The binding site on this target, an effector-binding domain-containing protein from Bacteroidota, poses a mixed chemical problem. Greasy and aromatic side chains (Leu32, Phe39, Tyr64, Tyr67, Tyr109, Tyr116, Tyr138) lie among many acidic ones (Glu40, Asp69, Glu110, Glu111, Glu113, Glu136, Asp141), with Lys148 as a positive exception. A binder has to cover the first group without leaving the second poorly matched. Both the structures and the verdicts on binding described here are computed, from modelled complexes and the scores of their interfaces; nothing has been measured.

Target sequence: MLQDTIKKTNVVLEKVLLEPFNVLLIRETTGLSALSMIFEADYGEIFSFIKKNDLKAGRVMAFYLDYEDPVTLEAGVEVDRIPGYLNGRIESKFVAGGEAVLAHYTGPYEEMETPYNEIKKWLKENNREARELPFEVYLNDPSQVKDKHELKTDIYQFLK

The binder is a 63-residue minibinder made of three helices.

Starting binder sequence: MKKISETEKIGMYFKLSAISKIILFSGADNPEARKALKKLYKLADNGEFDEEIFEEVIELIRK

Computed backbone of the complex, before any changes:
């Protein structure tokens, strides 16, 4: 078995028990042409709110609620606590956690189908079913790396 | 065809990645959409964007 090569050199899968966490987010339903501007603005707004409220930012993430056009998605930042007051555009989400498969992906965003296909393969091989759509965690971004092959994205797929 | 800044590249990569997932989860094999999308990624690497190719991708995923 180990002499059979694991062909995914840039995708590592593991099953995890994800602990609960809090997210501040902005939900967008938008046409695909506007995505680049909306997401950049949304994270900026969330980080500004975090700073003003003396919160601690954690992981930067996106939750897809569908894969349509217009698409509905949530730009989110993990926080250490939910403040007592939110500003109307920023909402809170509690992610309850649970069993998930975690794909650690290193590589350019244009090859992101690779980790998703590996998750799909893992589900089939392990006779497990997905619940909810996966969410993505961005460990760095193109402004932080000179080589897009050094981008790191974690993808979480909850299990039934 | 237009030029995009380094700041605009970040958002462009995110947009193209979202479209990639829409293609992936559509349930239909769509090699022409994937091919056109790869052209958009190559343009973005060079700080460029082609609206005609983008519209082609959008039309292909709506079929």
């Amino acid at each position: 078995m180990l002499q059979d090569t694991i062909k995914k050199t840039n995708v590592v899968l593991e099953k995890v028990l994800l602990e609960p966490f809090n997210v501040l987010l902005i939900r967008e339903t938008t046409g695909l042409s506007a995505l680049s501007m909306i997401f950049e603005a949304d994270y900026g707004e969330i980080f500004s709110f975090i700073k003003k409220n003396d919160l601690k930012a954690g992981r930067v993430m996106a939750f897809y609620l569908d894969y349509e056009d217009p698409v509905t998605l949530e730009a989110g930042v993990e926080v250490d606590r939910i403040p007592g007051y939110l500003n109307g555009r920023i909402e809170s989400k509690f992610v309850a956690g649970g069993e998930a498969v975690l794909a650690h992906y290193t590589g350019p965003y244009e090859e992101m189908e690779t980790p998703y296909n590996e998750i799909k393969k893992w589900l089939k091989e392990n006779n497990r079913e997905a619940r909810e759509l996966p969410f993505e965690v961005y460990l760095n971004d193109p402004s932080q790396v000179k080589d897009k092959h050094e981008l790191k994205t974690d993808i979480y797929q909850f299990l039934k | 065809m237009k030029k995009i800044s380094e700041t605009e590249k970040i958002g462009m990569y995110f947009k193209l990645s979202a479209i990639s997932k829409i293609i992936l989860f559509s349930g239909a094999d769509n090699p022409e959409a994937r091919k056109a999308l790869k052209k958009l990624y190559k343009l973005a690497d060079n700080g460029e964007f082609d609206e005609e190719i983008f519209e082609e991708v959008i039309e292909l995923i709506r079929k």

Helix 1 of the binder supplies most of the contacts. Its Phe14 packs against target Phe39 and Tyr138, its Ile19 and Ile22 reach target Leu32, and its Lys21 forms a salt bridge with target Glu136. Helix 2 adds Tyr41 and Asp45, and helix 3 adds Phe54, Ile58 and Arg62. Each step below is compared with the parent, the best design so far.

The first step is Tyr41Phe, on binder helix 2. The tyrosine packs against target Tyr109 and Glu110. With Tyr41Phe in place, the binder is predicted to outperform the parent, and the mutation is carried forward. Phe41 keeps both contacts, and binder Lys38 gains a salt bridge with target Glu111. Losing a hydroxyl that makes no listed hydrogen bond probably costs little, and the new charge pairing may help.

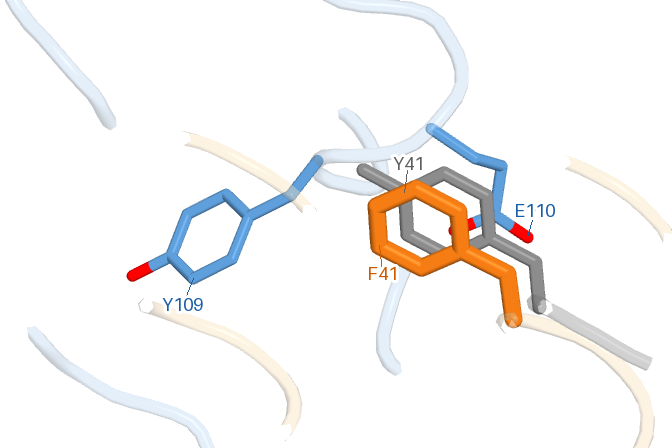
Tyr41Phe on the binder, with the old side chain in gray, the new one in orange, and target residues Tyr109 and Glu110 in blue. Only one of the repeated predictions is pictured each time, with dashes for its possible hydrogen bonds; only those that persist from model to model count as bonds in the text.

The next mutation is Arg34Ala, also on helix 2. In the parent, Arg34 forms a salt bridge with target Glu113. With Arg34Ala, the overall complex is predicted to be just as tightly bound, so the parent stays. Ala34 has no steady contact with the target. The lost salt bridge therefore seems to contribute little to the prediction.

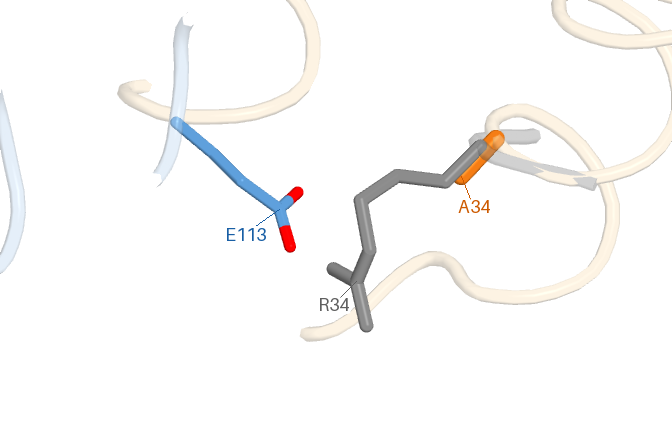
Arg34Ala on the binder, shown with target residue Glu113.

Phe14Thr changes the middle of helix 1, where the phenylalanine packs against target Phe39, Tyr109 and Tyr138. The verdict for this variant is a severely impaired binder, by prediction, and the mutation is dropped. Thr14 keeps only Phe39. Elsewhere, binder Tyr13 loses Tyr109, Arg34 loses its salt bridge with Glu113, and Phe54 loses Leu32. A likely reason is that threonine, smaller and partly polar, fills much less of this hydrophobic surface.

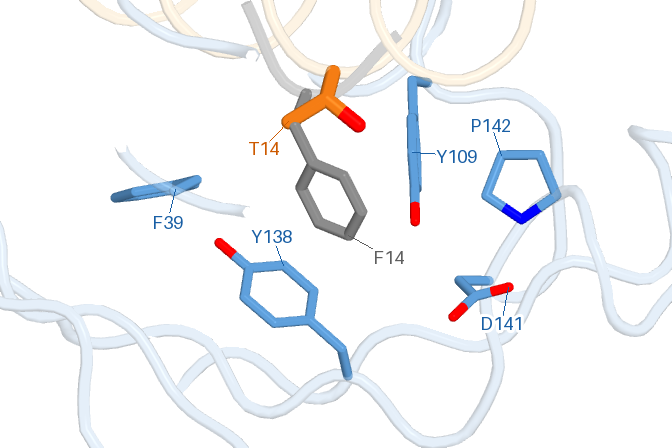
Phe14Thr on the binder, shown with target residues Phe39, Tyr109, Tyr138, Asp141 and Pro142.

Phe54Thr is on helix 3, where the phenylalanine packs against target Leu32 and Ser33. If Phe54Thr were made, binding to the target would probably be badly compromised, according to the prediction, and the parent is kept. Thr54 makes no steady contact with the target, and the salt bridge between binder Lys38 and target Glu111 disappears too. Lost hydrophobic contact may play a part, but the contacts alone do not settle why the drop is so large.

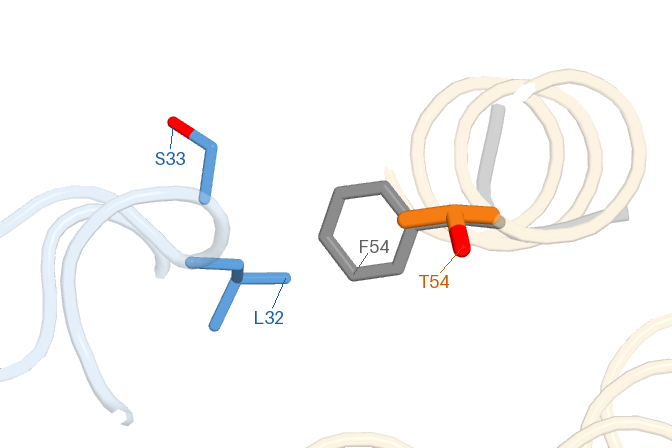
Phe54Thr on the binder, shown with target residues Leu32 and Ser33.

The following step joins two mutations on helix 1, Ile10Val + Phe14Leu. Ile10 packs against target Pro142 and Ser143, and Phe14 against Phe39, Tyr109 and Tyr138. With Ile10Val + Phe14Leu in place, the binder is predicted to outperform the parent, and both mutations are carried forward. Val10 now packs against Asp141 and Pro142, while Leu14 keeps Phe39 and Tyr138. The backbone of binder Gly11 gains a hydrogen bond to target Glu40, although Arg34 loses its salt bridge with Glu113. Both new side chains remain hydrophobic, which suits these surfaces, but the pair does not show which mutation brings the gain.

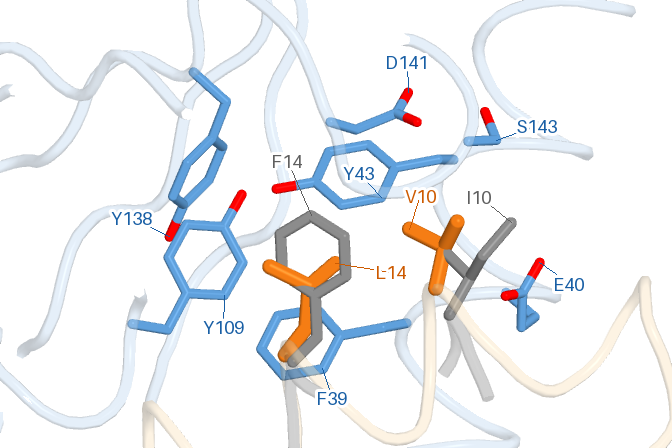
Ile10Val + Phe14Leu on the binder, shown with target residues Phe39, Glu40, Tyr43, Tyr109, Tyr138, Asp141 and Ser143.

Arg34Lys + Phe54Tyr comes next. In this parent Arg34 has no steady contact with the target, and Phe54 packs against Leu32 and Ser33. With Arg34Lys + Phe54Tyr, the overall complex is predicted to be about as tightly bound as before, and the parent remains. Lys34 forms a salt bridge with target Glu113. Tyr54 hydrogen-bonds to the backbone of Ser33 and still packs against that residue, but no longer against Leu32. The polar gains may simply offset the lost hydrophobic contact.

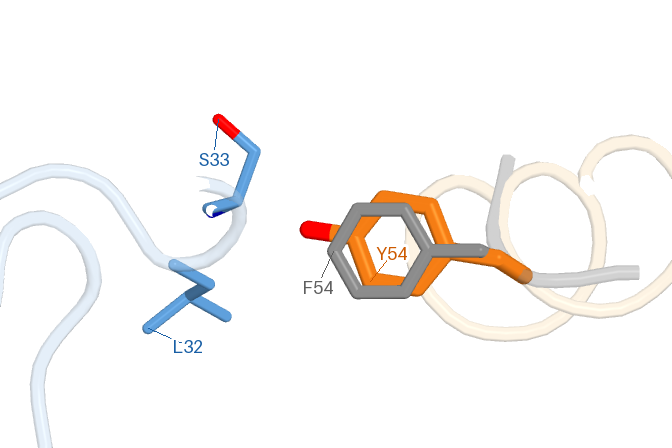
Phe54Tyr on the binder, made together with Arg34Lys, shown with target residues Leu32 and Ser33.

Glu8Gln sits near the start of helix 1, where Glu8 has only a marginal contact with target Glu40. The verdict for this variant is an equivalent binder, by prediction, and the parent is unchanged. Gln8 has the same faint contact. Removing a negative charge near an acidic residue could have helped, but the contact is probably too slight to matter.

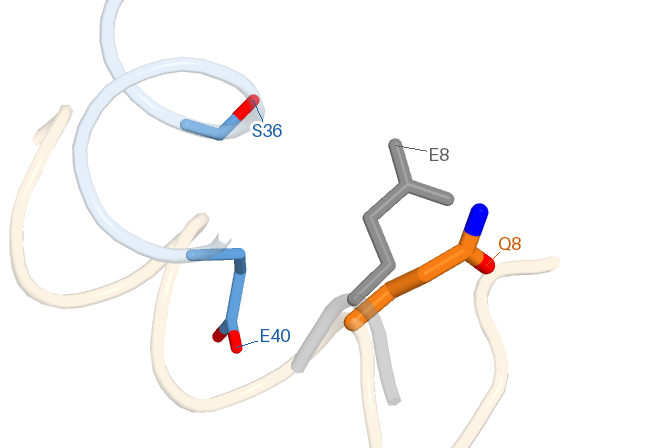
Glu8Gln on the binder, shown with target residues Ser36 and Glu40.

Lys9Arg + Leu24Tyr changes both halves of helix 1. Lys9 only grazes target Glu40, whereas Leu24 packs against Glu113 and Tyr116. If Lys9Arg + Leu24Tyr were made, binding would probably be compromised, on this prediction, and the parent stays. Arg9 shifts its slight contact to Pro142. Tyr24 keeps both leucine contacts and adds packing and a hydrogen bond with Asn117, while Val10 gains Ser143. The listed contacts increase, so they do not explain the poorer result.

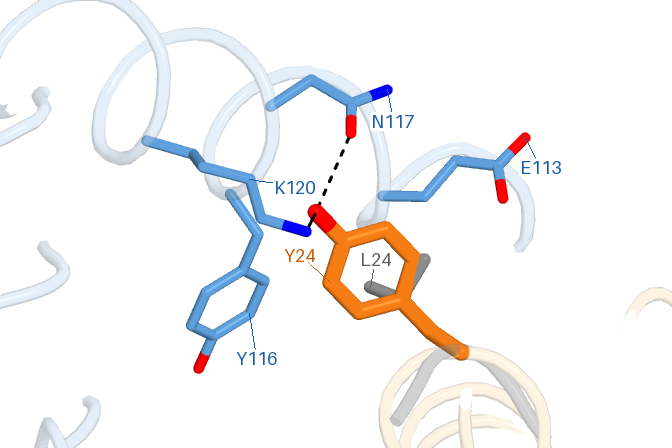
Leu24Tyr on the binder, made together with Lys9Arg, shown with target residues Glu113, Tyr116, Asn117 and Lys120.

Asp29Leu is in the loop after helix 1, and Asp29 has no steady contact with the target. With Asp29Leu in place, the binder is predicted to fall far below the parent, and the mutation is rejected. Leu29 does not touch the target either. Other binder residues even gain contacts: Val10 with Ser143, Ala18 with Phe39, and Arg34 with Glu113. The interface gives no reason for the loss.

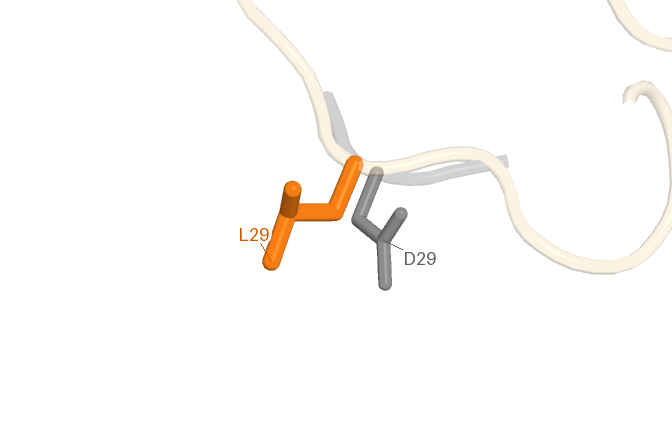
Asp29Leu in a loop of the binder, with no target residue close enough to be drawn.

Tyr13Phe returns to helix 1, where Tyr13 packs against target Tyr109 and Pro142. With Tyr13Phe, the overall complex is predicted to be just as tightly bound, and the parent is retained. Phe13 packs against the same two residues. The aromatic ring probably does the work here, with the hydroxyl adding little.

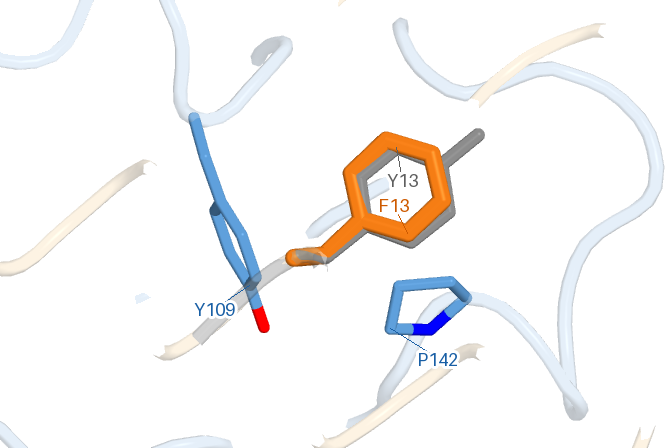
Tyr13Phe on the binder, shown with target residues Tyr109 and Pro142.

Lys9Glu + Val10Ala again affects the start of helix 1. Lys9 has a marginal contact with Glu40, and Val10 packs against Asp141 and Pro142. The verdict for this variant is an impaired binder, by prediction, so neither mutation is kept. Glu9 packs against Ser143 and forms a salt bridge with target Lys148, but Ala10 has only faint contacts with Glu40, Asp141 and Pro142. Tyr13 gains Lys148 and Leu14 gains Tyr109, while Lys38 loses its salt bridge with Glu111. The smaller alanine may cover too little surface, though the pair cannot isolate that effect.

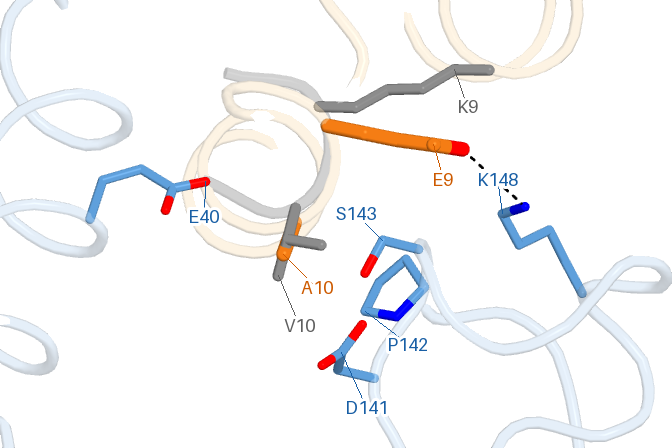
Lys9Glu + Val10Ala on the binder, shown with target residues Glu40, Asp141, Pro142, Ser143 and Lys148.

Lys15Ala removes a long, charged side chain from helix 1. Lys15 hydrogen-bonds to the backbone of target Ser33 and packs against Ser33, Leu35 and Ser36. If Lys15Ala were made, binding would probably be untouched, as far as the prediction shows, and the parent stands. Ala15 still packs against Leu35 and Ser36. Met12 gains Ser36 and Leu14 gains Tyr43, but the Gly11 backbone loses its hydrogen bond to Glu40. The retained and new packing may compensate for the lost hydrogen bonds.

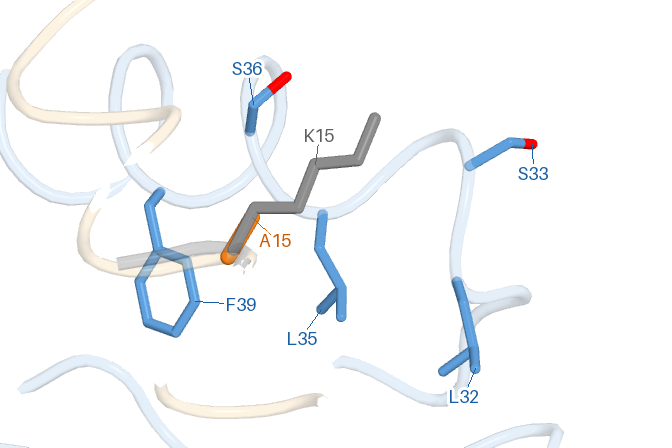
Lys15Ala on the binder, shown with target residues Leu32, Ser33, Leu35, Ser36 and Phe39.

Leu24Tyr is now tried alone, replacing a leucine that packs against Glu113 and Tyr116. With Leu24Tyr in place, the binder is predicted to match the parent, which is kept. Tyr24 retains those contacts, adds packing against Asn117, and hydrogen-bonds to the backbone and side chain of Asn117 and to Lys120. Both a hydrophobic and an aromatic side chain seem to suit this spot, and the extra hydrogen bonds bring no clear predicted benefit.

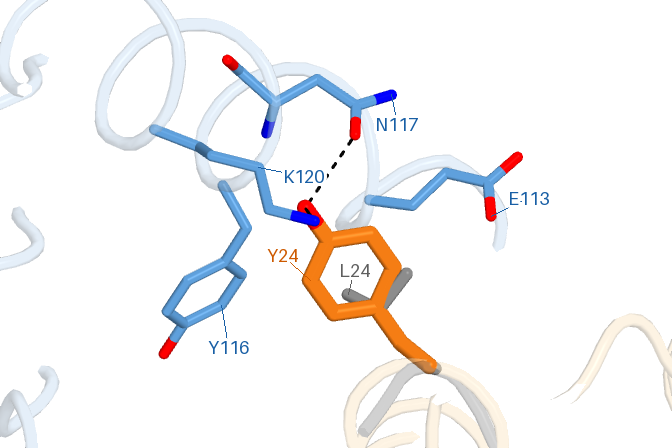
Leu24Tyr on the binder, shown with target residues Glu113, Tyr116, Asn117 and Lys120.

Lys15Leu + Ile22Tyr alters two helix 1 positions. Lys15 has the Ser33, Leu35 and Ser36 contacts already described, and Ile22 packs against target Leu32, Tyr67 and Val71. With Lys15Leu + Ile22Tyr, the overall complex is predicted to be far more loosely bound, and the parent remains. Neither new side chain is placed reliably enough to assign contacts. The larger, partly polar tyrosine may fit poorly where isoleucine sat, but the two effects cannot be separated.

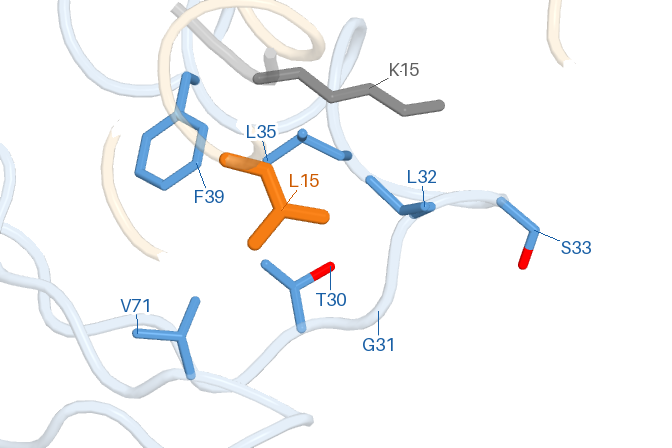
Lys15Leu on the binder, made together with Ile22Tyr, shown with target residues Thr30, Gly31, Leu32, Ser33, Leu35, Phe39 and Val71.

Thr7Ser is a small change near the start of helix 1, where Thr7 makes only a faint contact with Glu40. The verdict for this variant is an equivalent binder, by prediction, and the parent does not change. Ser7 has the same faint contact, as might be expected when one small hydroxyl side chain replaces another at the margin.

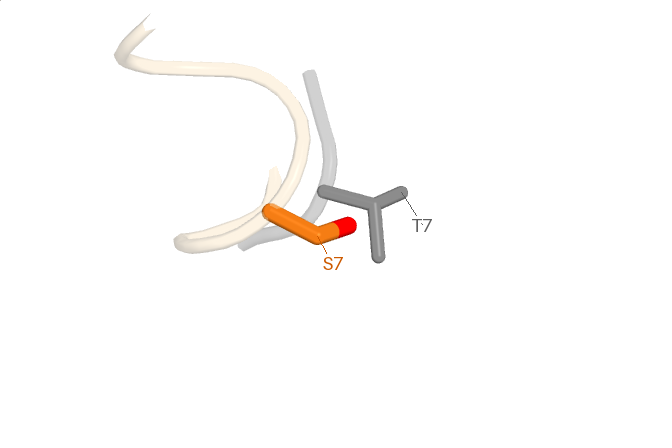
Thr7Ser on the binder, with no target residue close enough to be drawn.

Met12Ile is on helix 1, where Met12 has a slight contact with target Ser36. If Met12Ile were made, binding would probably be unaffected, on this prediction, and the parent is retained. Ile12 packs more firmly against Ser36, but the Gly11 backbone loses its hydrogen bond to Glu40. The gain and the loss may roughly cancel.

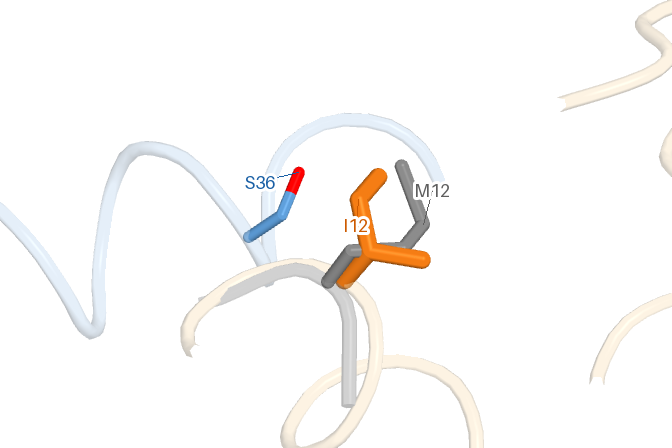
Met12Ile on the binder, shown with target residue Ser36.

The last step is Leu24Tyr + Phe54Ser. Leu24 packs against Glu113 and Tyr116, and Phe54 against Leu32 and Ser33. With Leu24Tyr + Phe54Ser in place, the binder is predicted to match the parent, so neither mutation is adopted. Tyr24 again adds packing and hydrogen bonds with Asn117, including one to its backbone. Ser54 has no steady contact with the target, and the salt bridge between Lys38 and Glu111 is lost. Gains at Tyr24 may offset losses elsewhere, but the contacts do not show why this pair holds up when Phe54Thr, in an earlier parent, does not.

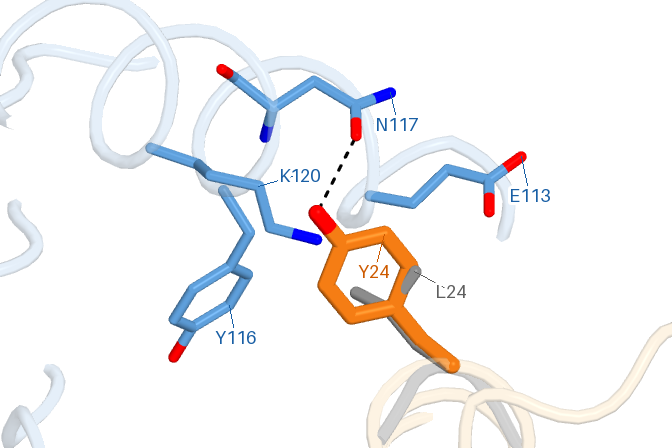
Leu24Tyr on the binder, made together with Phe54Ser, shown with target residues Glu113, Tyr116, Asn117 and Lys120.

The best design overall carries Tyr41Phe, Ile10Val and Phe14Leu, and is predicted to bind far better than the starting binder.

Final binder sequence: MKKISETEKVGMYLKLSAISKIILFSGADNPEARKALKKLFKLADNGEFDEEIFEEVIELIRK

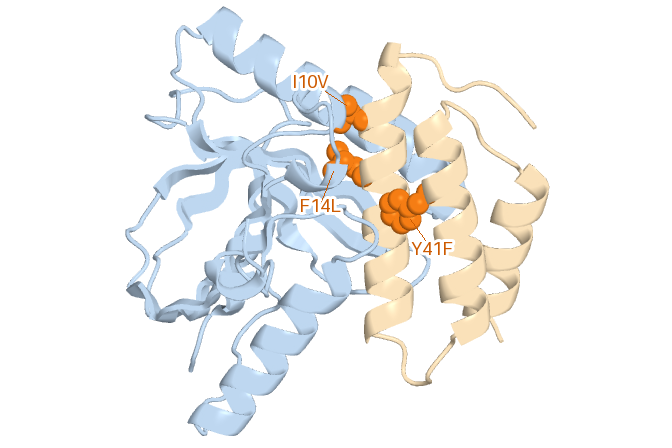
The whole final complex, with the target in pale blue, the binder in pale orange, and the side chains that differ from the start as orange spheres.

The predictions favor a binder whose first helix presents a hydrophobic face to this target. Position 14 needs a sizeable hydrophobic side chain against Phe39 and Tyr138; leucine is accepted in the improved pair, while threonine is strongly disfavored. Position 10 appears to suit valine beside Asp141 and Pro142, and alanine is doubtful there, having been tested only with Lys9Glu. An aromatic ring serves at positions 13 and 41 near Tyr109, with no need for a hydroxyl. Position 24 accepts leucine or tyrosine. Ile22 is best left alone, since its only replacement was part of a pair that did badly.

Charge matters less uniformly. Lys21 and Arg62 sit opposite Glu136 and Asp69, and keeping them is sensible, though neither was tested. The salt bridge from Arg34 is dispensable in the prediction, and so is the hydrogen bond from Lys15, where alanine is tolerated. Position 54 remains unsettled: phenylalanine is the safe choice, threonine does badly, and tyrosine and serine hold up only within pairs. Finally, Asp29 should stay despite lying away from the target, because contacts alone do not reveal every harmful change.